The target is a Streptomyces protein that contains an HNH endonuclease signature motif, and the sequence used here may be just one domain of it. The binding site lies along its C-terminal helical region and takes in several neighbouring loops.

Target sequence: MADPALRYAELNARAERAVRDGKSHRPRSQGGQRLSRIAASRHAVLERSQGACENPRCPDPRYTSALGRNGSYLLEVDHIDDHAKGGADLPRAMIALCPNCHALKTRGTVSDSFRDLLRATALVRHQELLTKAR

The starting design is a 72-residue minibinder: MEERAKELLELAEETYGNKDRNIVIVMLKNGELFPIVYKADSGKTIDEPVKIFAKFMGVKREDVKILYVVER

At the start, the binder's first helix lies against the target's Arg92, Leu123, His126 and Gln127. A binder strand and the loop after it cross the target's Arg119, Ala120 and Val124, while the second helix reaches the target's Arg57 and Leu117. Every structure and outcome here is a computed view of the interface, and none has been measured in a lab. Each step makes substitutions in the binder and compares the result with the parent sequence, meaning the best design so far.

Step 1 is K29I, in a binder loop where Lys29 has no lasting contact with the target. With K29I in place, the binder is predicted to bind far more loosely. The variant cannot be placed reliably on the target, which the contacts do not explain. A greasy, branched side chain may suit this loop poorly.

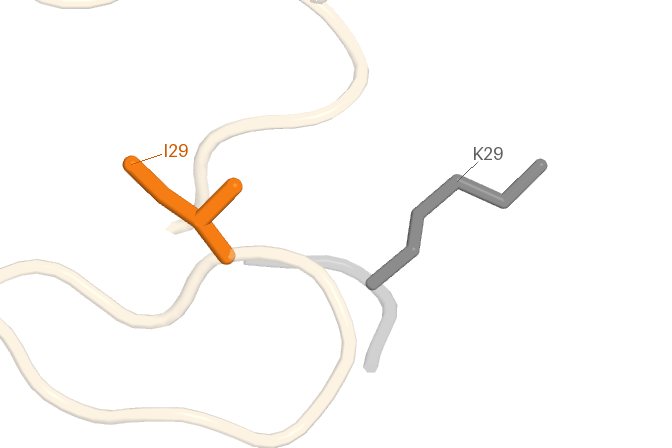
K29I laid onto the parent's pose, with the old side chain gray and the new one orange; target residues, blue in these close-ups, are too distant to be drawn here. These views use one predicted model apiece and draw its polar contacts as dashes; the discussion ignores those that don't recur across predictions.

Step 2 is L8F. Leu8, on the binder's first helix, rests against the target's Leu123 and Gln127. In the prediction, L8F looks like a much worse binder than the parent sequence. Phe8 keeps Gln127 but meets Val124 instead of Leu123, and the backbone hydrogen bond between binder Arg4 and target Gln127 disappears. The ring probably fits this space badly and nudges the helix out of position.

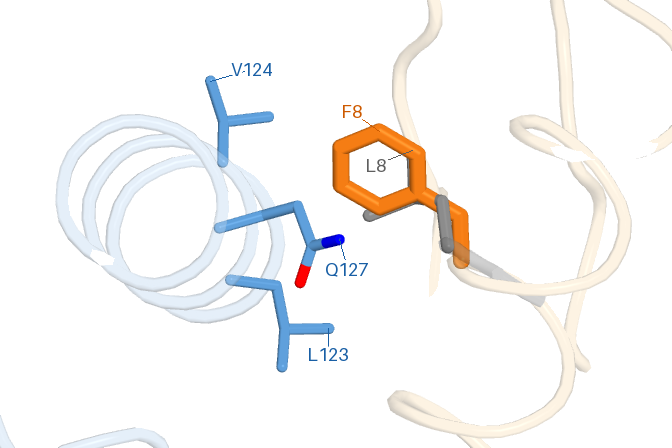
L8F with target Leu123, Val124 and Gln127.

Step 3 combines E14W and L33E. The binder's Glu14 only grazes target Arg92, and its Leu33 only grazes target Val124. Predicted binding by the variant resembles that of the parent sequence, which is retained. Trp14 and Glu33 brush the same neighbours just as lightly. Both positions probably lie at the rim, where even a sharp change in chemistry matters little.

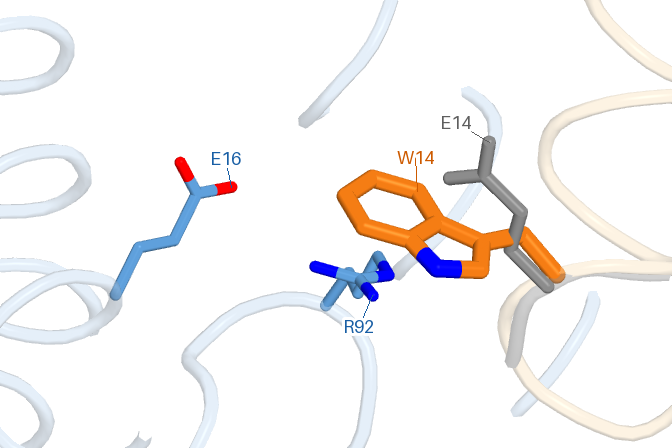
E14W with target Glu16 and Arg92.

Step 4 pairs L8A with A12E. Binder Leu8 leans on the target's Leu123 and Gln127, and binder Ala12 just reaches Leu123. Put simply, the pair is expected to make the binder stick far less tightly. No dependable binding arrangement emerges. Alanine would remove much of the hydrophobic contact, and glutamate would bring a charge close to a leucine, so either could be responsible.

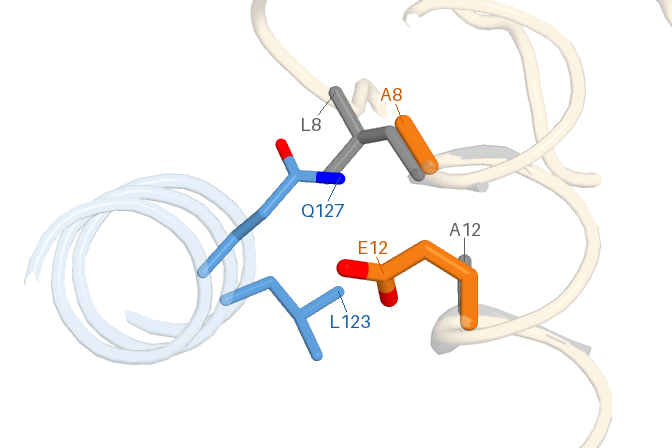
L8A and A12E laid onto the parent's pose, with target Leu123 and Gln127.

Step 5 introduces L11R and V37Y. Binder Leu11 sits among the target's Arg92, Leu123 and His126, while binder Val37 lies against target Arg119 and shares a backbone hydrogen bond with it. Once both are introduced, the modelled binding is far looser. The binder's position becomes uncertain. Arg11 might be repelled by Arg92, or Tyr37 might crowd a loop that runs close to the target.

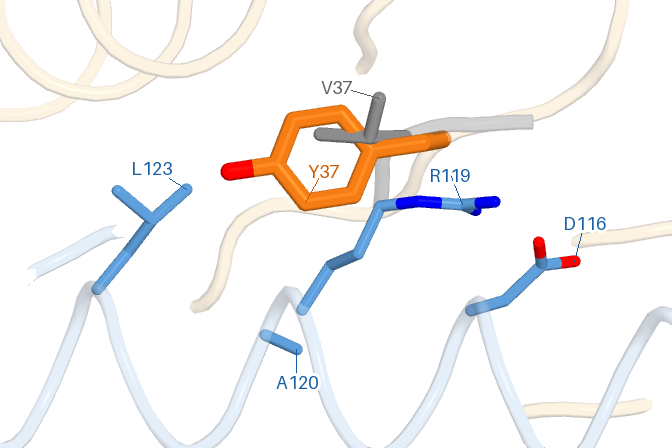
V37Y laid onto the parent's pose, with target Asp116, Arg119, Ala120 and Leu123.

Step 6 brings together T15I and Y16M. Binder Thr15 hydrogen-bonds to target Arg92 and nestles against that residue, Ala93 and Leu123. Binder Tyr16 covers the target's Arg119 and Leu123. This variant looks, by computation, like a much worse binder than the parent sequence, and it has no convincing pose. Isoleucine lacks threonine's hydroxyl and methionine lacks tyrosine's flat ring, and either loss could matter.

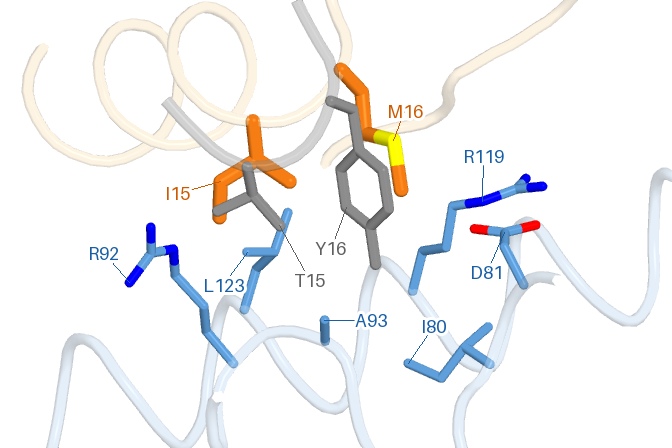
T15I and Y16M with target residues including Arg92, Ala93, Arg119 and Leu123.

Step 7 is F56Q, on the binder's second helix. Phe56 presses against the target's Pro56, Arg57 and Leu117. Predicted binding by F56Q falls far behind that of the parent sequence. The variant finds no settled position on the target. Proline, leucine and the hydrocarbon stem of arginine make a good seat for an aromatic ring, and a polar amide probably cannot fill that role.

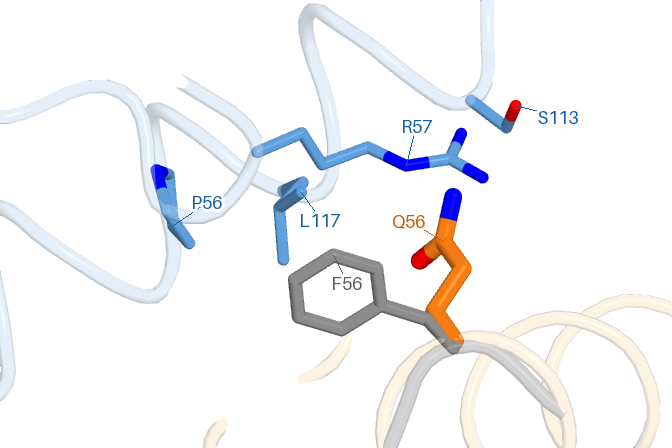
F56Q laid onto the parent's pose, with target Pro56, Arg57, Ser113 and Leu117.

Step 8 combines T15F and K39E. Binder Thr15 holds its hydrogen bond to target Arg92, beside Ala93 and Leu123, whereas binder Lys39 has no regular partner on the target. In short, the pair is predicted to make the binder stick much less tightly. The modelled complex is unreliable. As in step 6, a larger hydrophobic residue replaces the threonine, which suggests that a small polar one suits this spot, though the charge reversal at position 39 may also contribute.

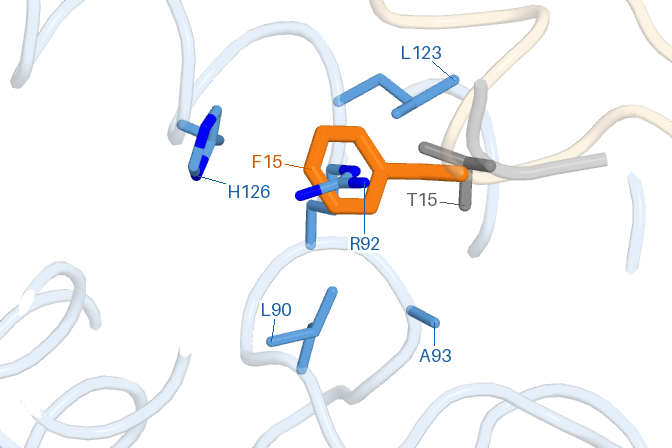
T15F laid onto the parent's pose, with target Leu90, Arg92, Ala93, Leu123 and His126.

Step 9 is L11M, at the binder leucine that contacts the target's Arg92, Leu123 and His126. With L11M in place, the binder is expected to bind far more loosely. Yet Met11 keeps those neighbours and adds Gln127, so the contacts do not account for the drop. Methionine's flexible chain may be harder to hold still. Touching more residues need not mean fitting better.

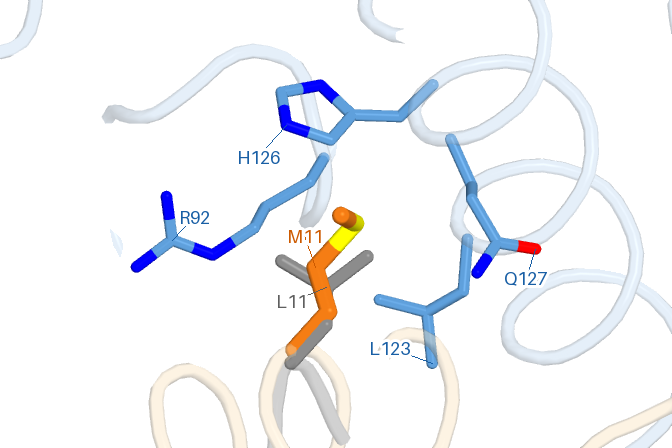
L11M with target Arg92, Leu123, His126 and Gln127.

Step 10 pairs L11V with Y38H. Binder Leu11 lies against the target's Arg92, Leu123 and His126, and binder Tyr38 merely skims target Asp116. The variant looks like a far worse binder than the parent sequence in the prediction, with no trustworthy placement. Valine is shorter than leucine and less comfortable in a helix, making it a plausible cause, but His38 cannot be excluded.

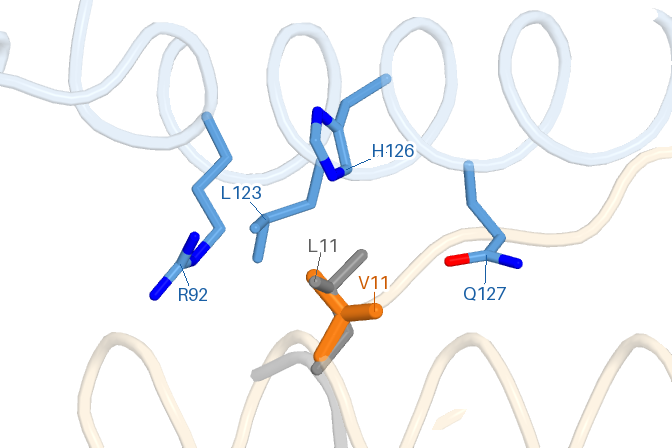
L11V with target Arg92, Leu123, His126 and Gln127.

Step 11 makes L8V and L11V together. The binder's Leu8 and Leu11 both touch target Leu123, with the former also reaching Gln127 and the latter Arg92 and His126. Computed binding by the variant trails that of the parent sequence by a wide margin. No clear docking position is found. The valines probably pull the hydrophobic face back from the target, and their branching near the backbone may weaken the helix.

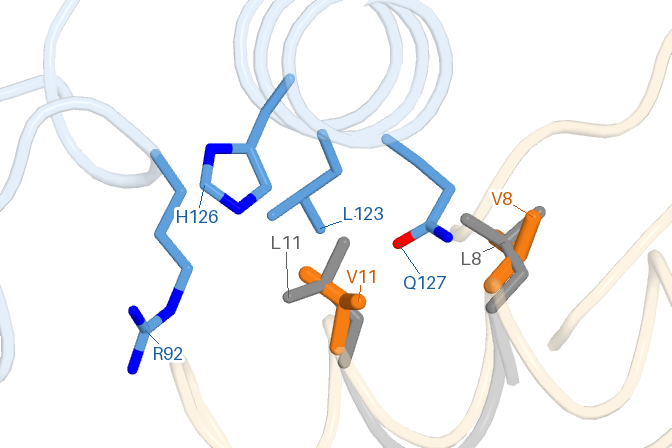
L8V and L11V with target Arg92, Leu123, His126 and Gln127.

Step 12 introduces K44R and E62K, in binder loops where neither Lys44 nor Glu62 keeps in contact with the target. Put simply, the pair is predicted to make the binder stick more tightly, and both substitutions enter the parent sequence. Arg44 and Lys62 also stay clear of the target, so direct contacts offer no explanation. The added positive charge or an effect on the binder's own fold might be involved.

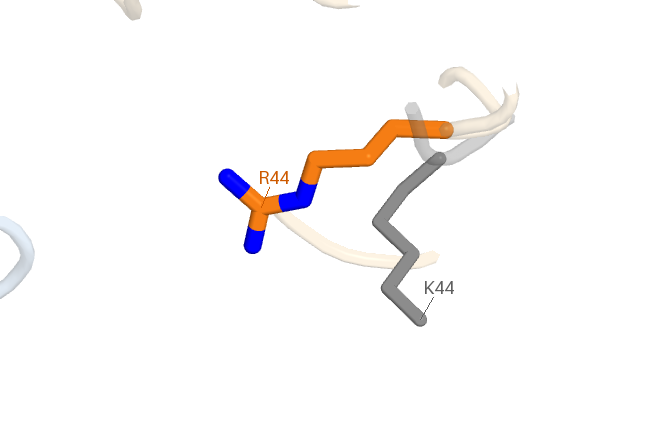
K44R, with no target residue near enough to be drawn.

Step 13 combines E7Y and L33M. Binder Glu7 forms a salt bridge with target Arg134, and binder Leu33 lightly brushes target Val124. Once both are introduced, the binder is predicted to bind more loosely, so the parent sequence stands. Tyr7 rests on target Gln127 and the salt bridge is gone, while Met33 remains peripheral. The lost charge pair is the likelier cause, although it is not tested alone.

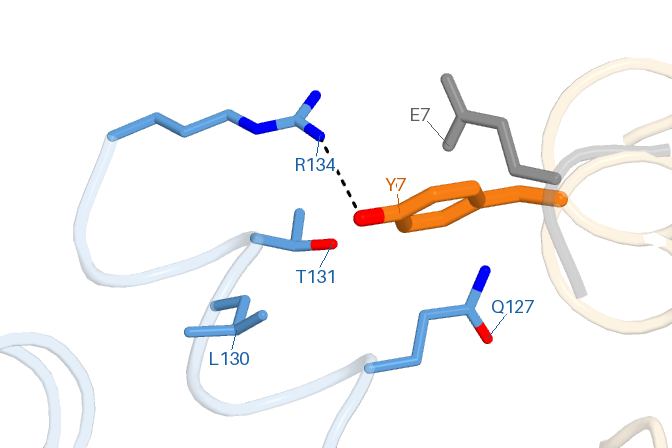
E7Y with target Gln127, Leu130, Thr131 and Arg134.

Step 14 pairs F34H with F56S. Binder Phe34 lies on target Val124. In the current parent, binder Phe56 contacts the target's Arg57, Ser113 and Leu117, with a backbone hydrogen bond to Arg57. The modelled variant looks like a much worse binder than the parent sequence and lacks a credible pose. Both substitutions put polar groups on hydrophobic surfaces. Step 7 suggests that losing Phe56 could be enough, which leaves the effect of His34 unknown.

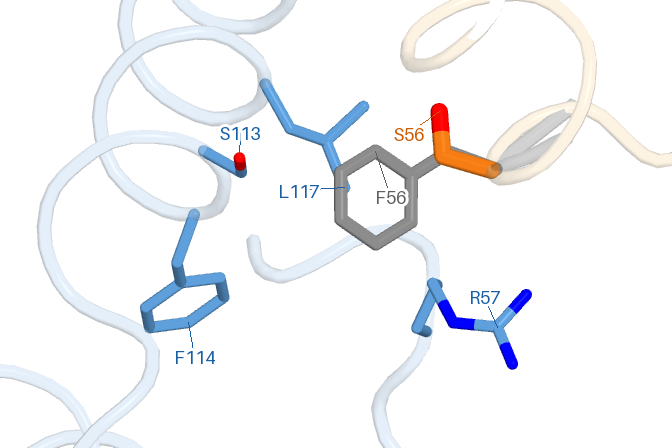
F56S laid onto the parent's pose, with target Arg57, Ser113, Phe114 and Leu117.

Step 15 is E32K, on the binder's second strand, where Glu32 has no persistent target contact. Predicted binding by E32K surpasses that of the parent sequence, and the substitution is carried forward. Lys32 forms a salt bridge with target Glu128. Reversing the charge probably turns a mildly unfavorable neighbour into an attractive one.

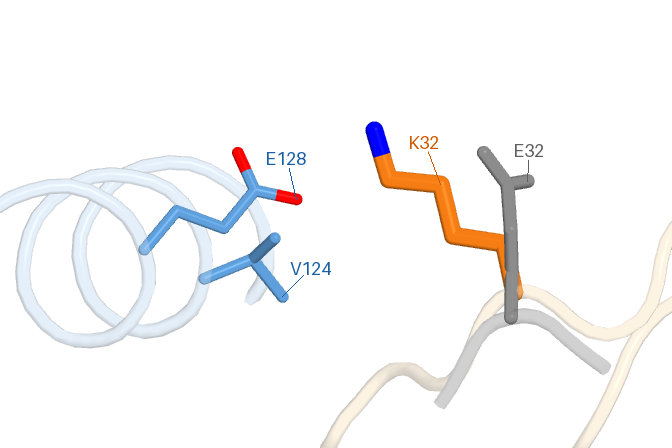
E32K with target Val124 and Glu128.

Step 16 introduces L11Y and Y38P. Binder Leu11 contacts the target's Arg92, Leu123 and His126, while binder Tyr38 skims the target's Asp116 and Arg119. In short, the pair is expected to make the binder stick more tightly, and both are kept. Tyr11 lies along the target's His126, Gln127 and Leu130, and Pro38 only grazes Asp116. Relative to this parent, binder Arg4 gains a backbone hydrogen bond to target Gln127, and binder Glu7 gains a hydrogen bond to Gln127 and a salt bridge with Arg134. In exchange, binder Thr15 leaves target Leu123, Arg21 loses its salt bridge with target Asp81, and Val37 loses its backbone hydrogen bond to target Arg119. The rigid ring may reach a surface that methionine and valine cannot use well, and proline may stiffen its loop, but neither can take sole credit.

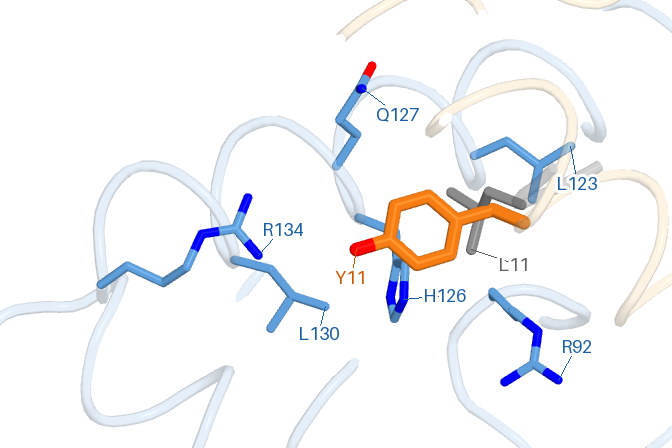
L11Y with target Arg92, Leu123, His126, Gln127, Leu130 and Arg134.

The best design overall carries L11Y, E32K, Y38P, K44R and E62K. It is predicted to bind far better than the starting design, and its interface is modelled with confidence.

Final sequence: MEERAKELLEYAEETYGNKDRNIVIVMLKNGKLFPIVPKADSGRTIDEPVKIFAKFMGVKRKDVKILYVVER

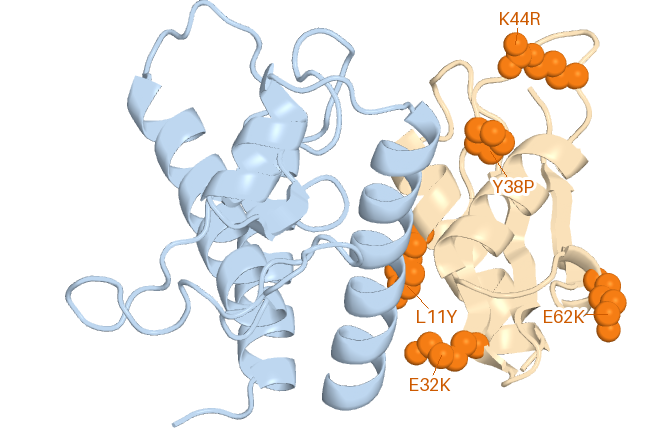
The whole final complex, with the target pale blue, the binder pale orange and the side chains that differ from the start as orange spheres.

For this target, the predictions favor a binder that covers the hydrophobic stretch from Leu117 to Leu130 with well-fitted side chains. On the binder's first helix, that means leucine at position 8 against target Leu123 and Gln127, and tyrosine at 11, tested only alongside Pro38, against His126, Gln127 and Leu130. Binder Phe56 supplies an aromatic ring beside the target's Arg57, Phe114 and Leu117. With less direct evidence, the predictions also favor keeping the binder's Thr15 for its hydrogen bond to target Arg92, Tyr16 over Arg119 and Leu123, Phe34 on Val124, and a compact Val37 near Asp116.

Around this core, they favor complementary charges: glutamate at binder position 7 for target Arg134, and lysine at 32 near target Glu128, although that salt bridge is not among the final model's steady contacts. The clearest things to avoid are phenylalanine at 8, methionine at 11, a polar residue at 56 and isoleucine at 29. Paired substitutions also argue against shortening the side chains at 8 and 11 or putting a larger hydrophobic residue at 15.